The target is a DUF3849 domain-containing protein from Lachnospiraceae, possibly a single domain of it: MKVVELRAERAKIYDLFDNNNHYYSSTDNRGDGGIFVKVQKETEKVLKENYENDKALLERLDKINNILMESDANTYIDVHGKHLSIATARMYLTELGTEHYFKGAVDVCCDSIFDTCMSTHNNLQADFYDRCWVGRNEEVILDPMHLKEKKAEYRVKENSWGYDLLTKVLLSDATTEVSFIE

The starting design is a 74-residue minibinder: MKISTDVFSFEFKDGELVFKSERFGSRTFKPGDFGNPDLEIMLAMLALSRLKEGELSEEEVEELLRSIFFQFFR

Backbone model:
Amino acid sequence: MKVVELRAERAKIYDLFDNNNHYYSSTDNRGDGGIFVKVQKETEKVLKENYENDKALLERLDKINNILMESDANTYIDVHGKHLSIATARMYLTELGTEHYFKGAVDVCCDSIFDTCMSTHNNLQADFYDRCWVGRNEEVILDPMHLKEKKAEYRVKENSWGYDLLTKVLLSDATTEVSFIE
Amino acid sequence: MKISTDVFSFEFKDGELVFKSERFGSRTFKPGDFGNPDLEIMLAMLALSRLKEGELSEEEVEELLRSIFFQFFR
């Protein structure tokens, strides 16, 4: 199967994992003299089935993640003269809403660290190509990299590198083979 | 732009991307939705479908994806 097909299988697990499932029923004293019954409507059969089904989903998720992470680390693309693993490329893409890549770690990582990491990766590439731009009215004195001649090329790279990177990742997901044995 | 197969349909119209499939149902994406993992999976499934049909080369699929991005993000 293709990487994208396995990513879709993983997405099904996130959809099936119902965070409203309960595995036990209890009472709790709320301190006001009231008793709160935690999960009154579920049966022992349902509580057991919820536990077993959700545990099986997590075991399947671990298997899928191990395969996808190994594939991404060992699959390479070429974009703008860079030879990158898919794992590196996904990190640079940042998934444009930092939440997806770090969603499982949101409770541990502060948003400022997250924003800083994402800004650093994207801004360094853009900043580098912006600093390669030789102004219209500039007369170069020392130009060892011939940036005056390359400025049109580097402007295109500045404007398109994120989309070109994403395009290569999507094409890789559609063409890279993985084996998933249930 | 409109693409239909036996498995899904894809339409880009009025600055919105509409995917329809039995698996994902009907999903509408706006320019602010970029980075949604479902959109990434759907676009890669589009690429896979066009490659399997043998109608497009990998290079032509790259051009298709890039065309979608330029229309979607302007």

The site is mostly helical, with one part at the target's N-terminus, from Lys2 to Lys12, and another from Tyr163 to Thr175. The binder's first helix touches both, reaching target Val4, Ala8, Leu170 and Ala174, while its second runs along target Tyr163, Leu166, Thr167 and Leu171. Binder Glu40, Glu62 and Arg66 start out in salt bridges with target Arg7, Lys168 and Asp164, respectively.

All the structures and outcomes here are computed predictions, and none has been measured.

## Trial 1: R23K, A44S, F69L

R23K, A44S and F69L together are predicted to enhance affinity over the starting design. In the binder's first helix, Ser44 keeps alanine's contacts with target Val4 and Leu170 and adds hydrogen bonds to the backbone of target Leu170 and Ala174. Binder Leu69 stays against target Leu166 and Thr167 but gives up Tyr163, and binder Lys23 sits close to the like charge of target Lys12.

A small hydroxyl that finds backbone partners is an attractive explanation, but the three substitutions cannot be separated. All are carried forward, and this variant becomes the current lead.

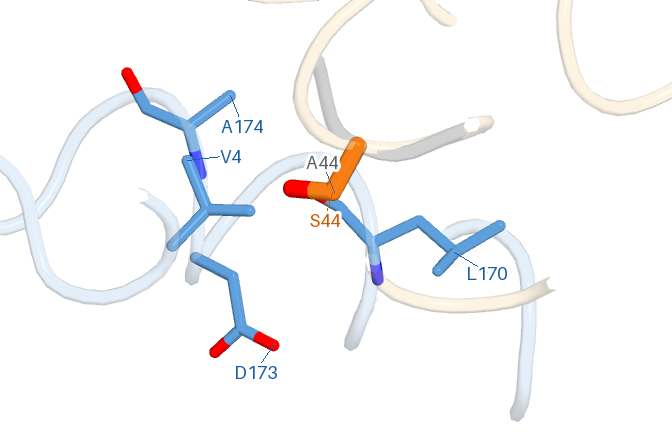
A44S beside target Val4, Leu170 and Ala174, with the old side chain gray, the new one orange and the target's residues blue. Each close-up shows one of several predicted models, with close polar atoms joined by dashes; the text follows the consensus of the predictions, so the two can differ.

## Trial 2: F12L, L48M, E62Q

The F12L, L48M, E62Q variant is modelled to engage the target about as strongly as the current lead. Binder position 12, on a strand, has no lasting target contact either way. Binder Met48 keeps leucine's hold on target Lys2, Glu5 and Ala174 and also reaches Val4. Binder Gln62 trades the salt bridge to target Lys168 and contact with Leu171 for a hydrogen bond to Thr167. These exchanges may roughly cancel, and none is kept.

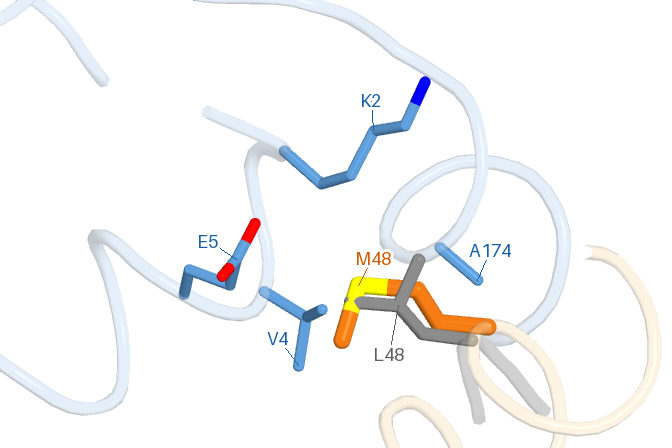
L48M among target Lys2, Val4, Glu5 and Ala174.

## Trial 3: F34R, L51R, K52N

The binder is changed by F34R, L51R and K52N, and predicted binding is severely impaired. In a binder loop, Phe34 rests against target Leu96 and Gly97, whereas arginine only skims Gly97 and its neighbours. Binder positions 51 and 52 lose what little contact they have. Removing the aromatic packing is a plausible cost, which a new salt bridge from binder Arg27 to target Asp15 apparently cannot cover. The lead stands.

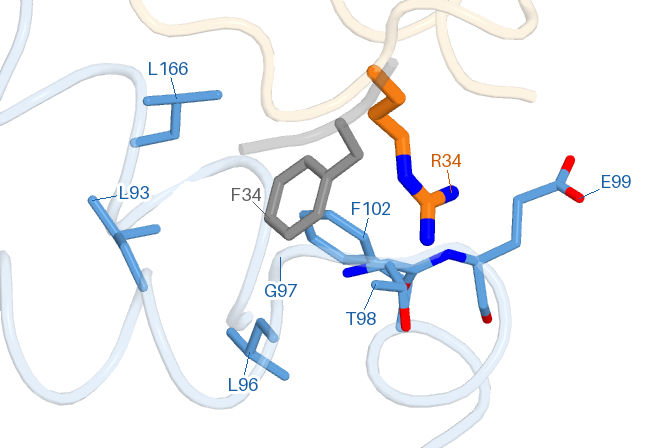
F34R near target Leu96, Gly97, Thr98 and Phe102.

## Trial 4: M45A, E62Q

When M45A and E62Q are applied, binding is expected to strengthen. Binder Met45 lies against target Val4 and Glu5, while alanine only grazes Val4. Target Glu5 now gains a salt bridge with binder Lys23 and packing from binder Phe24, and Lys23 is no longer close to target Lys12. Binder Gln62 again swaps a salt bridge for a hydrogen bond to target Thr167.

Shortening position 45 may let the binder's loop reach a better charge partner, though neither substitution is tested alone. Both are kept in the new lead.

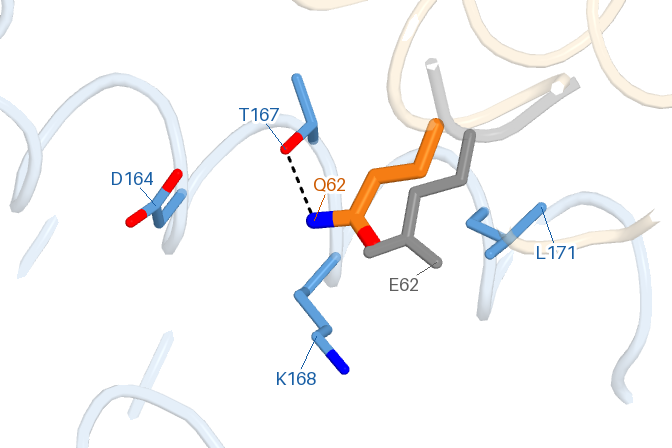
E62Q alongside target Thr167, Lys168 and Leu171.

## Trial 5: F24M, A45M, L69F

By the model's reckoning, the F24M, A45M, L69F variant is a far weaker binder than the current lead. Binder Phe24 covers target Val4, Glu5 and Ala8, and methionine holds none of them steadily. Binder Met45 returns to target Val4 and Glu5, and the salt bridge from binder Lys23 disappears. Binder Phe69 adds target Thr167 and Leu170 to leucine's contacts, so the loss plausibly lies in the disengaged loop, although the larger ring could contribute. Nothing is kept.

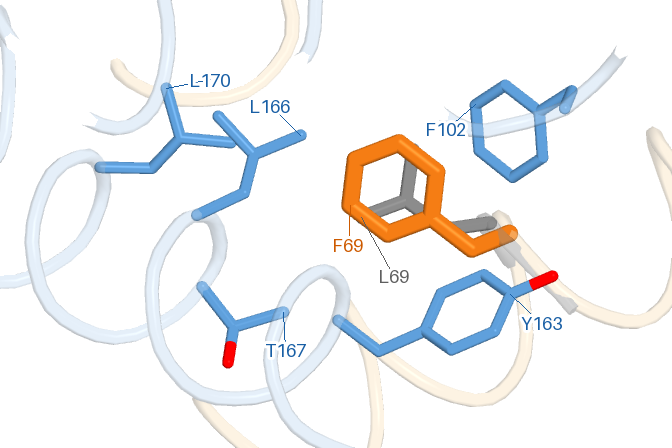
L69F with target Tyr163, Leu166, Thr167 and Leu170.

## Trial 6: K23Q, F34L, L48M

For K23Q, F34L and L48M, computed binding is roughly at parity with the current lead, which stays. Binder Gln23 holds target Glu5 by a hydrogen bond in place of the salt bridge. Binder Leu34 keeps target Thr98 and exchanges Tyr101 for Phe102. Binder Met48 loses target Val4, and binder Glu40 loses its bridge to target Arg7. Each new side chain preserves the polar or hydrophobic character of the old, which may be sufficient.

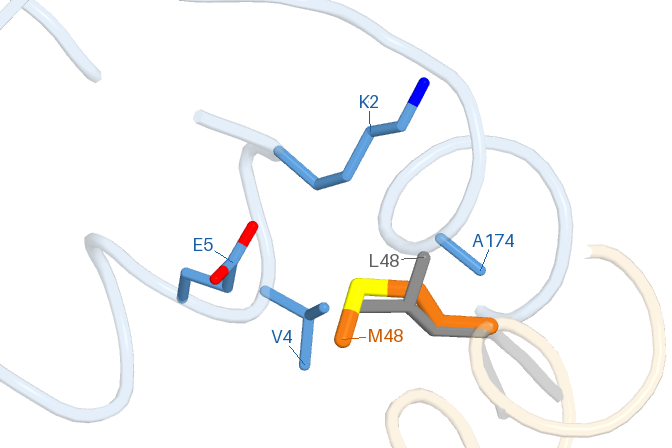
L48M against target Lys2, Val4, Glu5 and Ala174.

## Trial 7: E40D, L48M

E40D with L48M is predicted to be about neutral for affinity. The shorter binder Asp40 still touches target Leu170 but loses Leu166 and the salt bridge to Arg7, while binder Met48 meets the same residues as leucine. This again suggests that the bridge is dispensable, as ion pairs competing with water often are. The lead is unchanged.

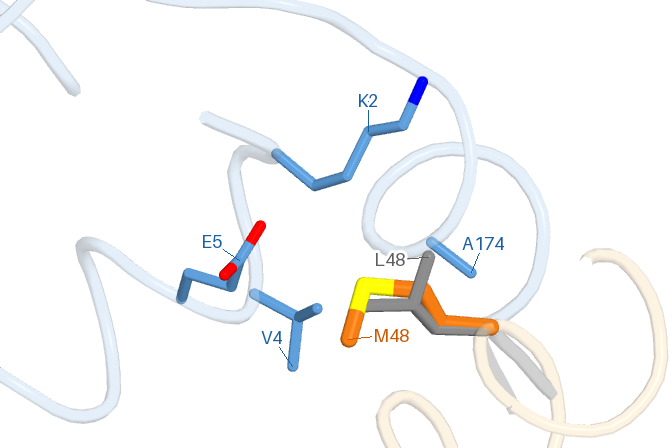
L48M and the neighbouring target residues Lys2, Val4, Glu5 and Ala174.

## Trial 8: E40F, A47L

The E40F, A47L variant is modelled to engage the target far less strongly than the current lead, and is dropped. It cannot be placed reliably, so its contacts offer no explanation. In the lead, binder Glu40 lies across target Leu166 and Leu170 while pairing with Arg7, and binder Ala47 just reaches target Ala174. Enlarging both may keep the first helix from seating.

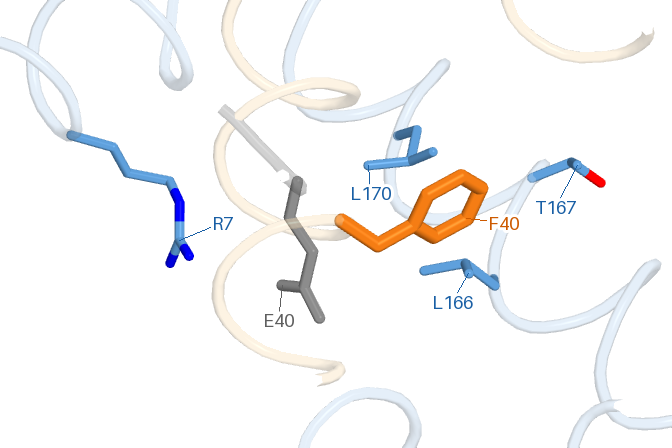
E40F near target Arg7, Leu166 and Leu170, with the variant laid onto the earlier design's pose.

## Trial 9: S44A, R66G, F70R

The binder receives S44A, R66G and F70R, with little net effect on predicted binding. Binder Ala44 still fits against target Val4 and Leu170 but lacks the backbone hydrogen bonds. Binder Gly66 forfeits the salt bridge to target Asp164, and binder Arg70 leans on target Tyr163 as phenylalanine does. Unless Arg70 is compensating, small size at position 44 may matter more than the hydroxyl. The lead is retained.

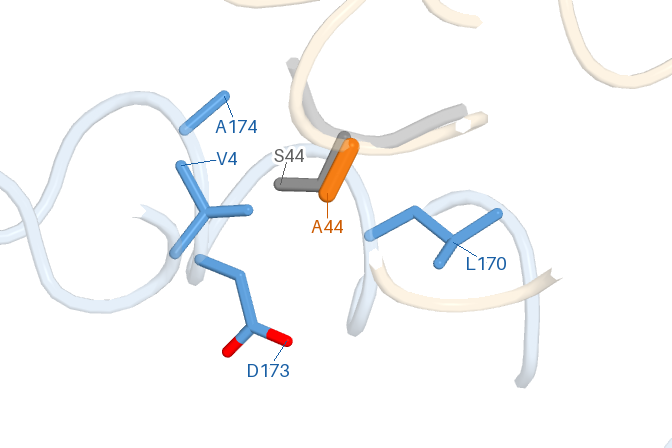
S44A next to target Val4, Leu170 and Ala174.

## Trial 10: A45G, A47T, L69R

With A45G, A47T and L69R applied, binding is expected to weaken sharply, and the lead stays. No dependable placement emerges. Binder Leu69 normally sits on target Tyr163 and Leu166, where arginine would bring charge to a largely nonpolar patch. Binder Ala45 and Ala47 make only glancing contacts, but glycine and threonine are poorer helix formers and could unsettle the first helix.

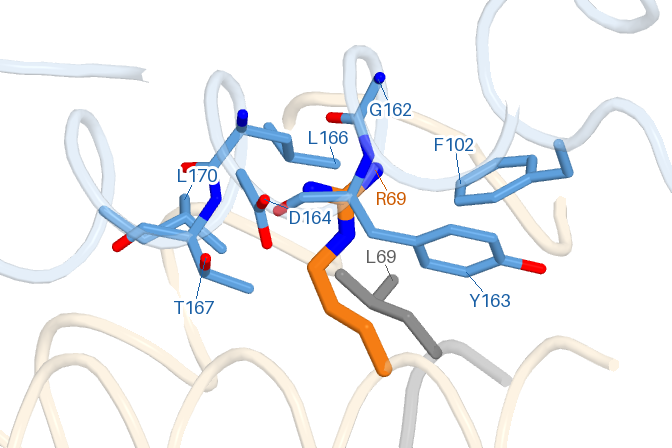
L69R near target Tyr163, Leu166 and Thr167, with the variant superimposed on the earlier design's pose.

## Trial 11: E40F, V61W, F73L

The model rates the E40F, V61W, F73L variant a much weaker binder than the current lead, and it is set aside. Its position on the target is too uncertain to interpret. In the lead, binder Val61 and Phe73 only brush target Leu171 and Tyr163, respectively. E40F has now accompanied two large losses, which casts suspicion on it, though a bulky tryptophan at binder position 61 could also obstruct docking.

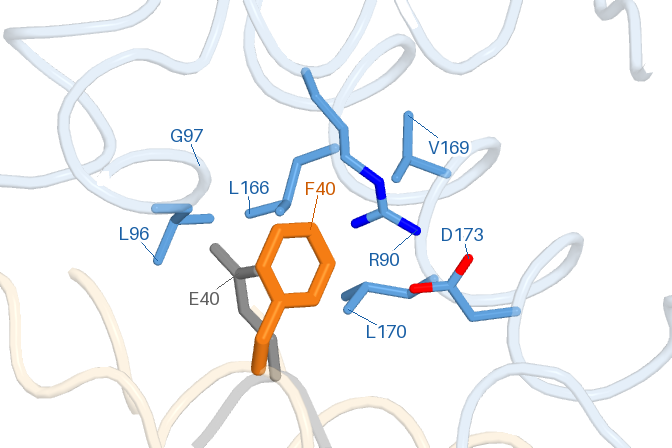
E40F with target Leu96, Leu166, Val169 and Leu170.

## Trial 12: F34T, L65Y

For F34T and L65Y, the computed result is a large loss of binding relative to the current lead. Binder Thr34 only grazes target Thr98 and Glu99, in place of phenylalanine's packing against Thr98 and Tyr101. Binder Tyr65 retains target Thr167 and Leu170 and extends to Tyr163, while binder Phe70 loses that tyrosine and binder Gln62 loses target Lys168. Too little hydrophobic surface in the loop, crowding along the second helix, or both could be responsible. Neither substitution is kept.

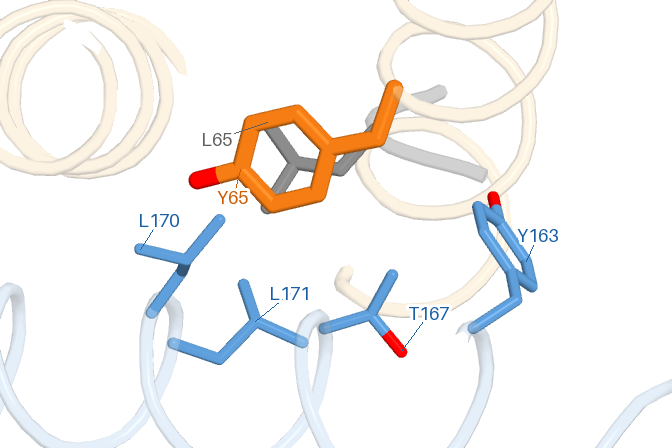
L65Y among target Tyr163, Thr167, Leu170 and Leu171.

## Trial 13: S44V, E58M

S44V with E58M is predicted to reduce affinity greatly, leaving the lead in place. There is no trustworthy bound arrangement to inspect. Binder Ser44 lies close enough to hydrogen-bond to the target's backbone, so a branched valine may simply not fit. An effect at binder position 58, where glutamate rests on target Leu171, cannot be excluded.

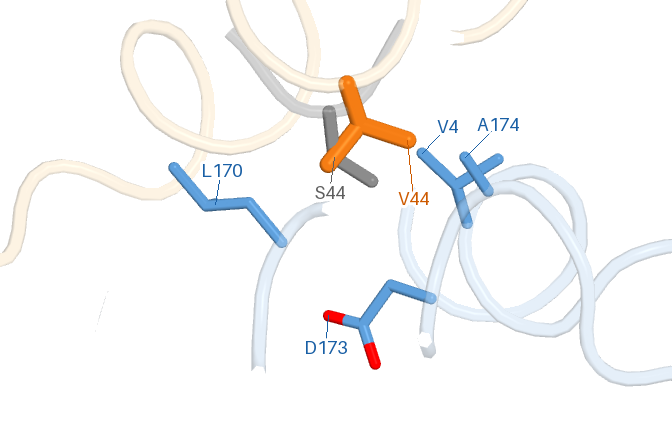
S44V beside target Val4, Leu170, Asp173 and Ala174.

## Trial 14: F34R, E40K, E58D

The F34R, E40K, E58D variant is modelled to bind much less strongly than the current lead, and is discarded. Binder Arg34 again makes only marginal contact where phenylalanine packs. Binder Lys40 keeps target Leu166 and Leu170 but cannot form a salt bridge with Arg7, and binder Asp58 stays on target Leu171. Since losing that bridge is tolerated elsewhere, the likelier costs are the lost loop packing and the added positive charge.

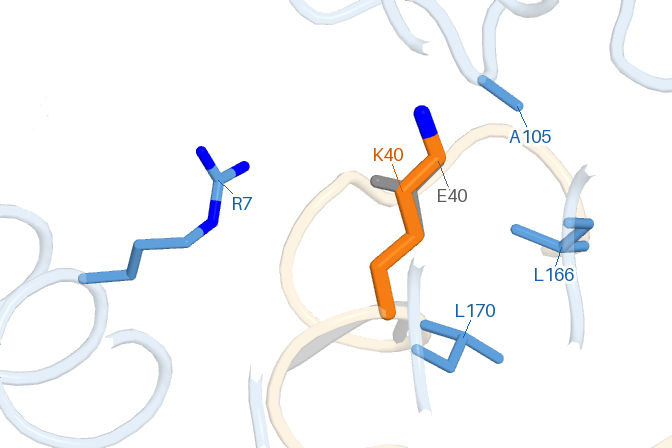
E40K near target Arg7, Leu166 and Leu170.

## Trial 15: L43I, A47L, L69V

The binder takes L43I, A47L and L69V, and a major impairment of predicted binding follows. No reliable complex is available to explain it. In the lead, binder Leu43 meets target Leu170, and binder Leu69 meets target Tyr163 and Leu166. Isoleucine and valine branch nearer the backbone and may fit these helical positions poorly, while A47L again adds bulk near target Ala174. The lead holds.

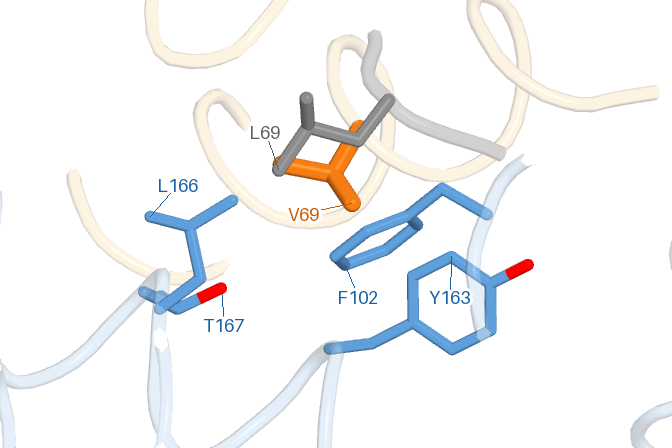
L69V with target Phe102, Tyr163, Leu166 and Thr167.

## Trial 16: A45M, L65G, L69Q

When A45M, L65G and L69Q are introduced, binding is expected to weaken greatly, and none is adopted. The variant's docking is unresolved. Binder Leu65 and Leu69 together cover target Tyr163, Leu166, Thr167 and Leu170, so glycine and glutamine would strip much of the second helix's hydrophobic face. Binder Met45 may also displace the loop from target Glu5 again.

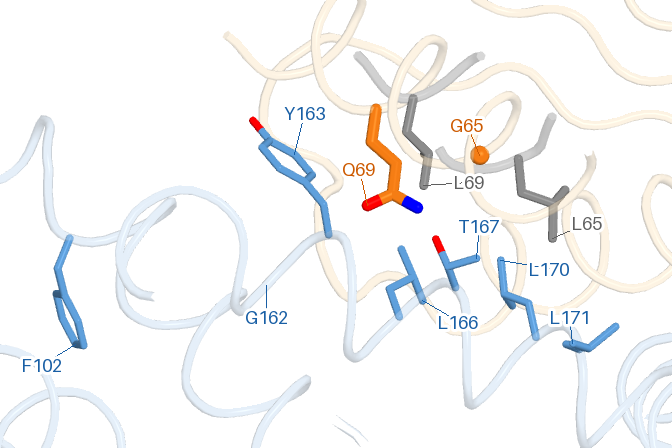
L69Q and L65G opposite target Tyr163, Leu166, Thr167 and Leu170.

## Trial 17: R66W, L69F

By the model's estimate, the R66W, L69F variant is a weaker binder than the current lead, which remains. Binder Trp66 replaces the salt bridge to target Asp164 with a hydrogen bond and lies against Tyr163 and Thr167. Binder Phe69 adds target Thr167 and Leu170, while binder Phe70 loses target Tyr163. The contacts do not readily explain the decline, though the two larger rings may crowd their neighbours.

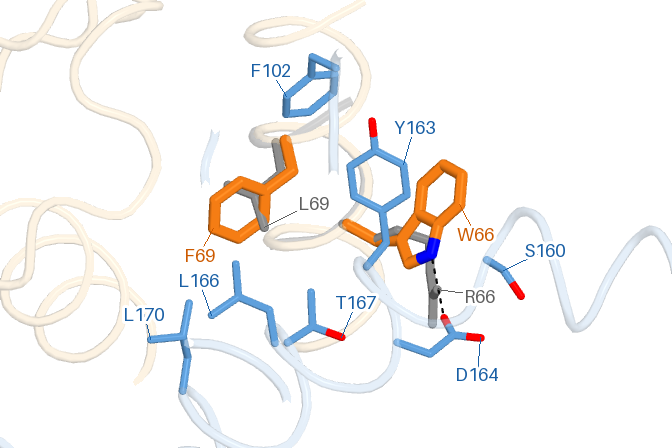
L69F and R66W by target Tyr163, Asp164, Leu166 and Thr167.

## Trial 18: S44R, L48M

For S44R and L48M, computed binding falls far below that of the current lead, and neither is kept. The model finds no convincing way to dock the variant. L48M appears in three roughly neutral variants, so S44R is the likelier cause: arginine probably cannot fit where binder Ser44 tucks against target Val4 and Leu170.

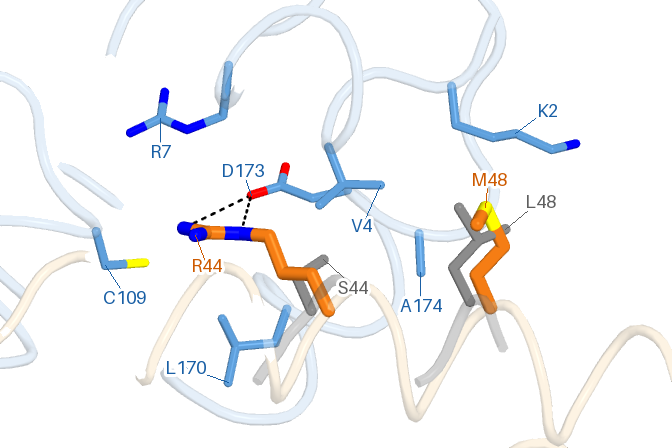
S44R and L48M with target Lys2, Val4, Arg7, Leu170 and Ala174.

## The resulting design

The best design is the trial 4 variant, carrying R23K, A44S, M45A, E62Q and F69L: MKISTDVFSFEFKDGELVFKSEKFGSRTFKPGDFGNPDLEIMLSALALSRLKEGELSEEEVQELLRSILFQFFR

It is predicted to bind far better than the starting design, and its interface is modelled with confidence.

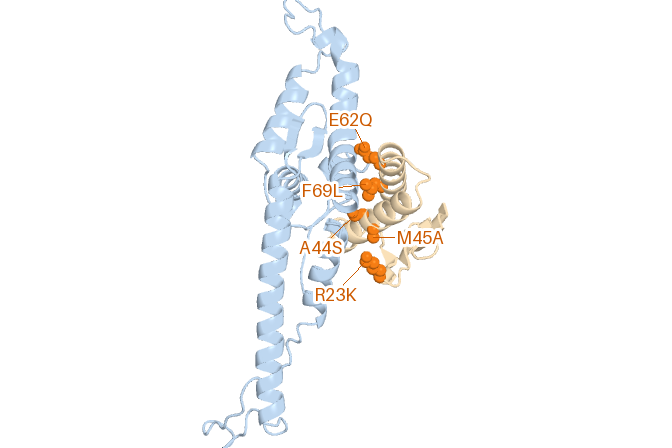
The whole final complex, with the target pale blue, the binder pale orange and the side chains that differ from the start as orange spheres.

## What this target wants

The predictions favor two closely seated helices with moderately sized hydrophobic side chains. Binder Leu43, Leu65 and Leu69 cover the target's strip from Tyr163 to Leu170, while binder Ile41 and Leu48 meet its N-terminal segment, with methionine tolerated at 48. Binder position 44 does best with serine or alanine, and alanine is favored at 45 and 47. In the binder's loops, the preference is for phenylalanine at 24, phenylalanine or leucine at 34, and lysine or glutamine at 23 to partner target Glu5. The salt bridges from binder positions 40, 62 and 66 each appear replaceable.

Because the substitutions come in groups, individual preferences remain inferences. With that limit, the predictions argue against bulk or branching at binder positions 44 and 47, phenylalanine or lysine at 40, polar side chains at 34, and replacing the leucines at 65 and 69, even with aromatic rings that touch more of the target.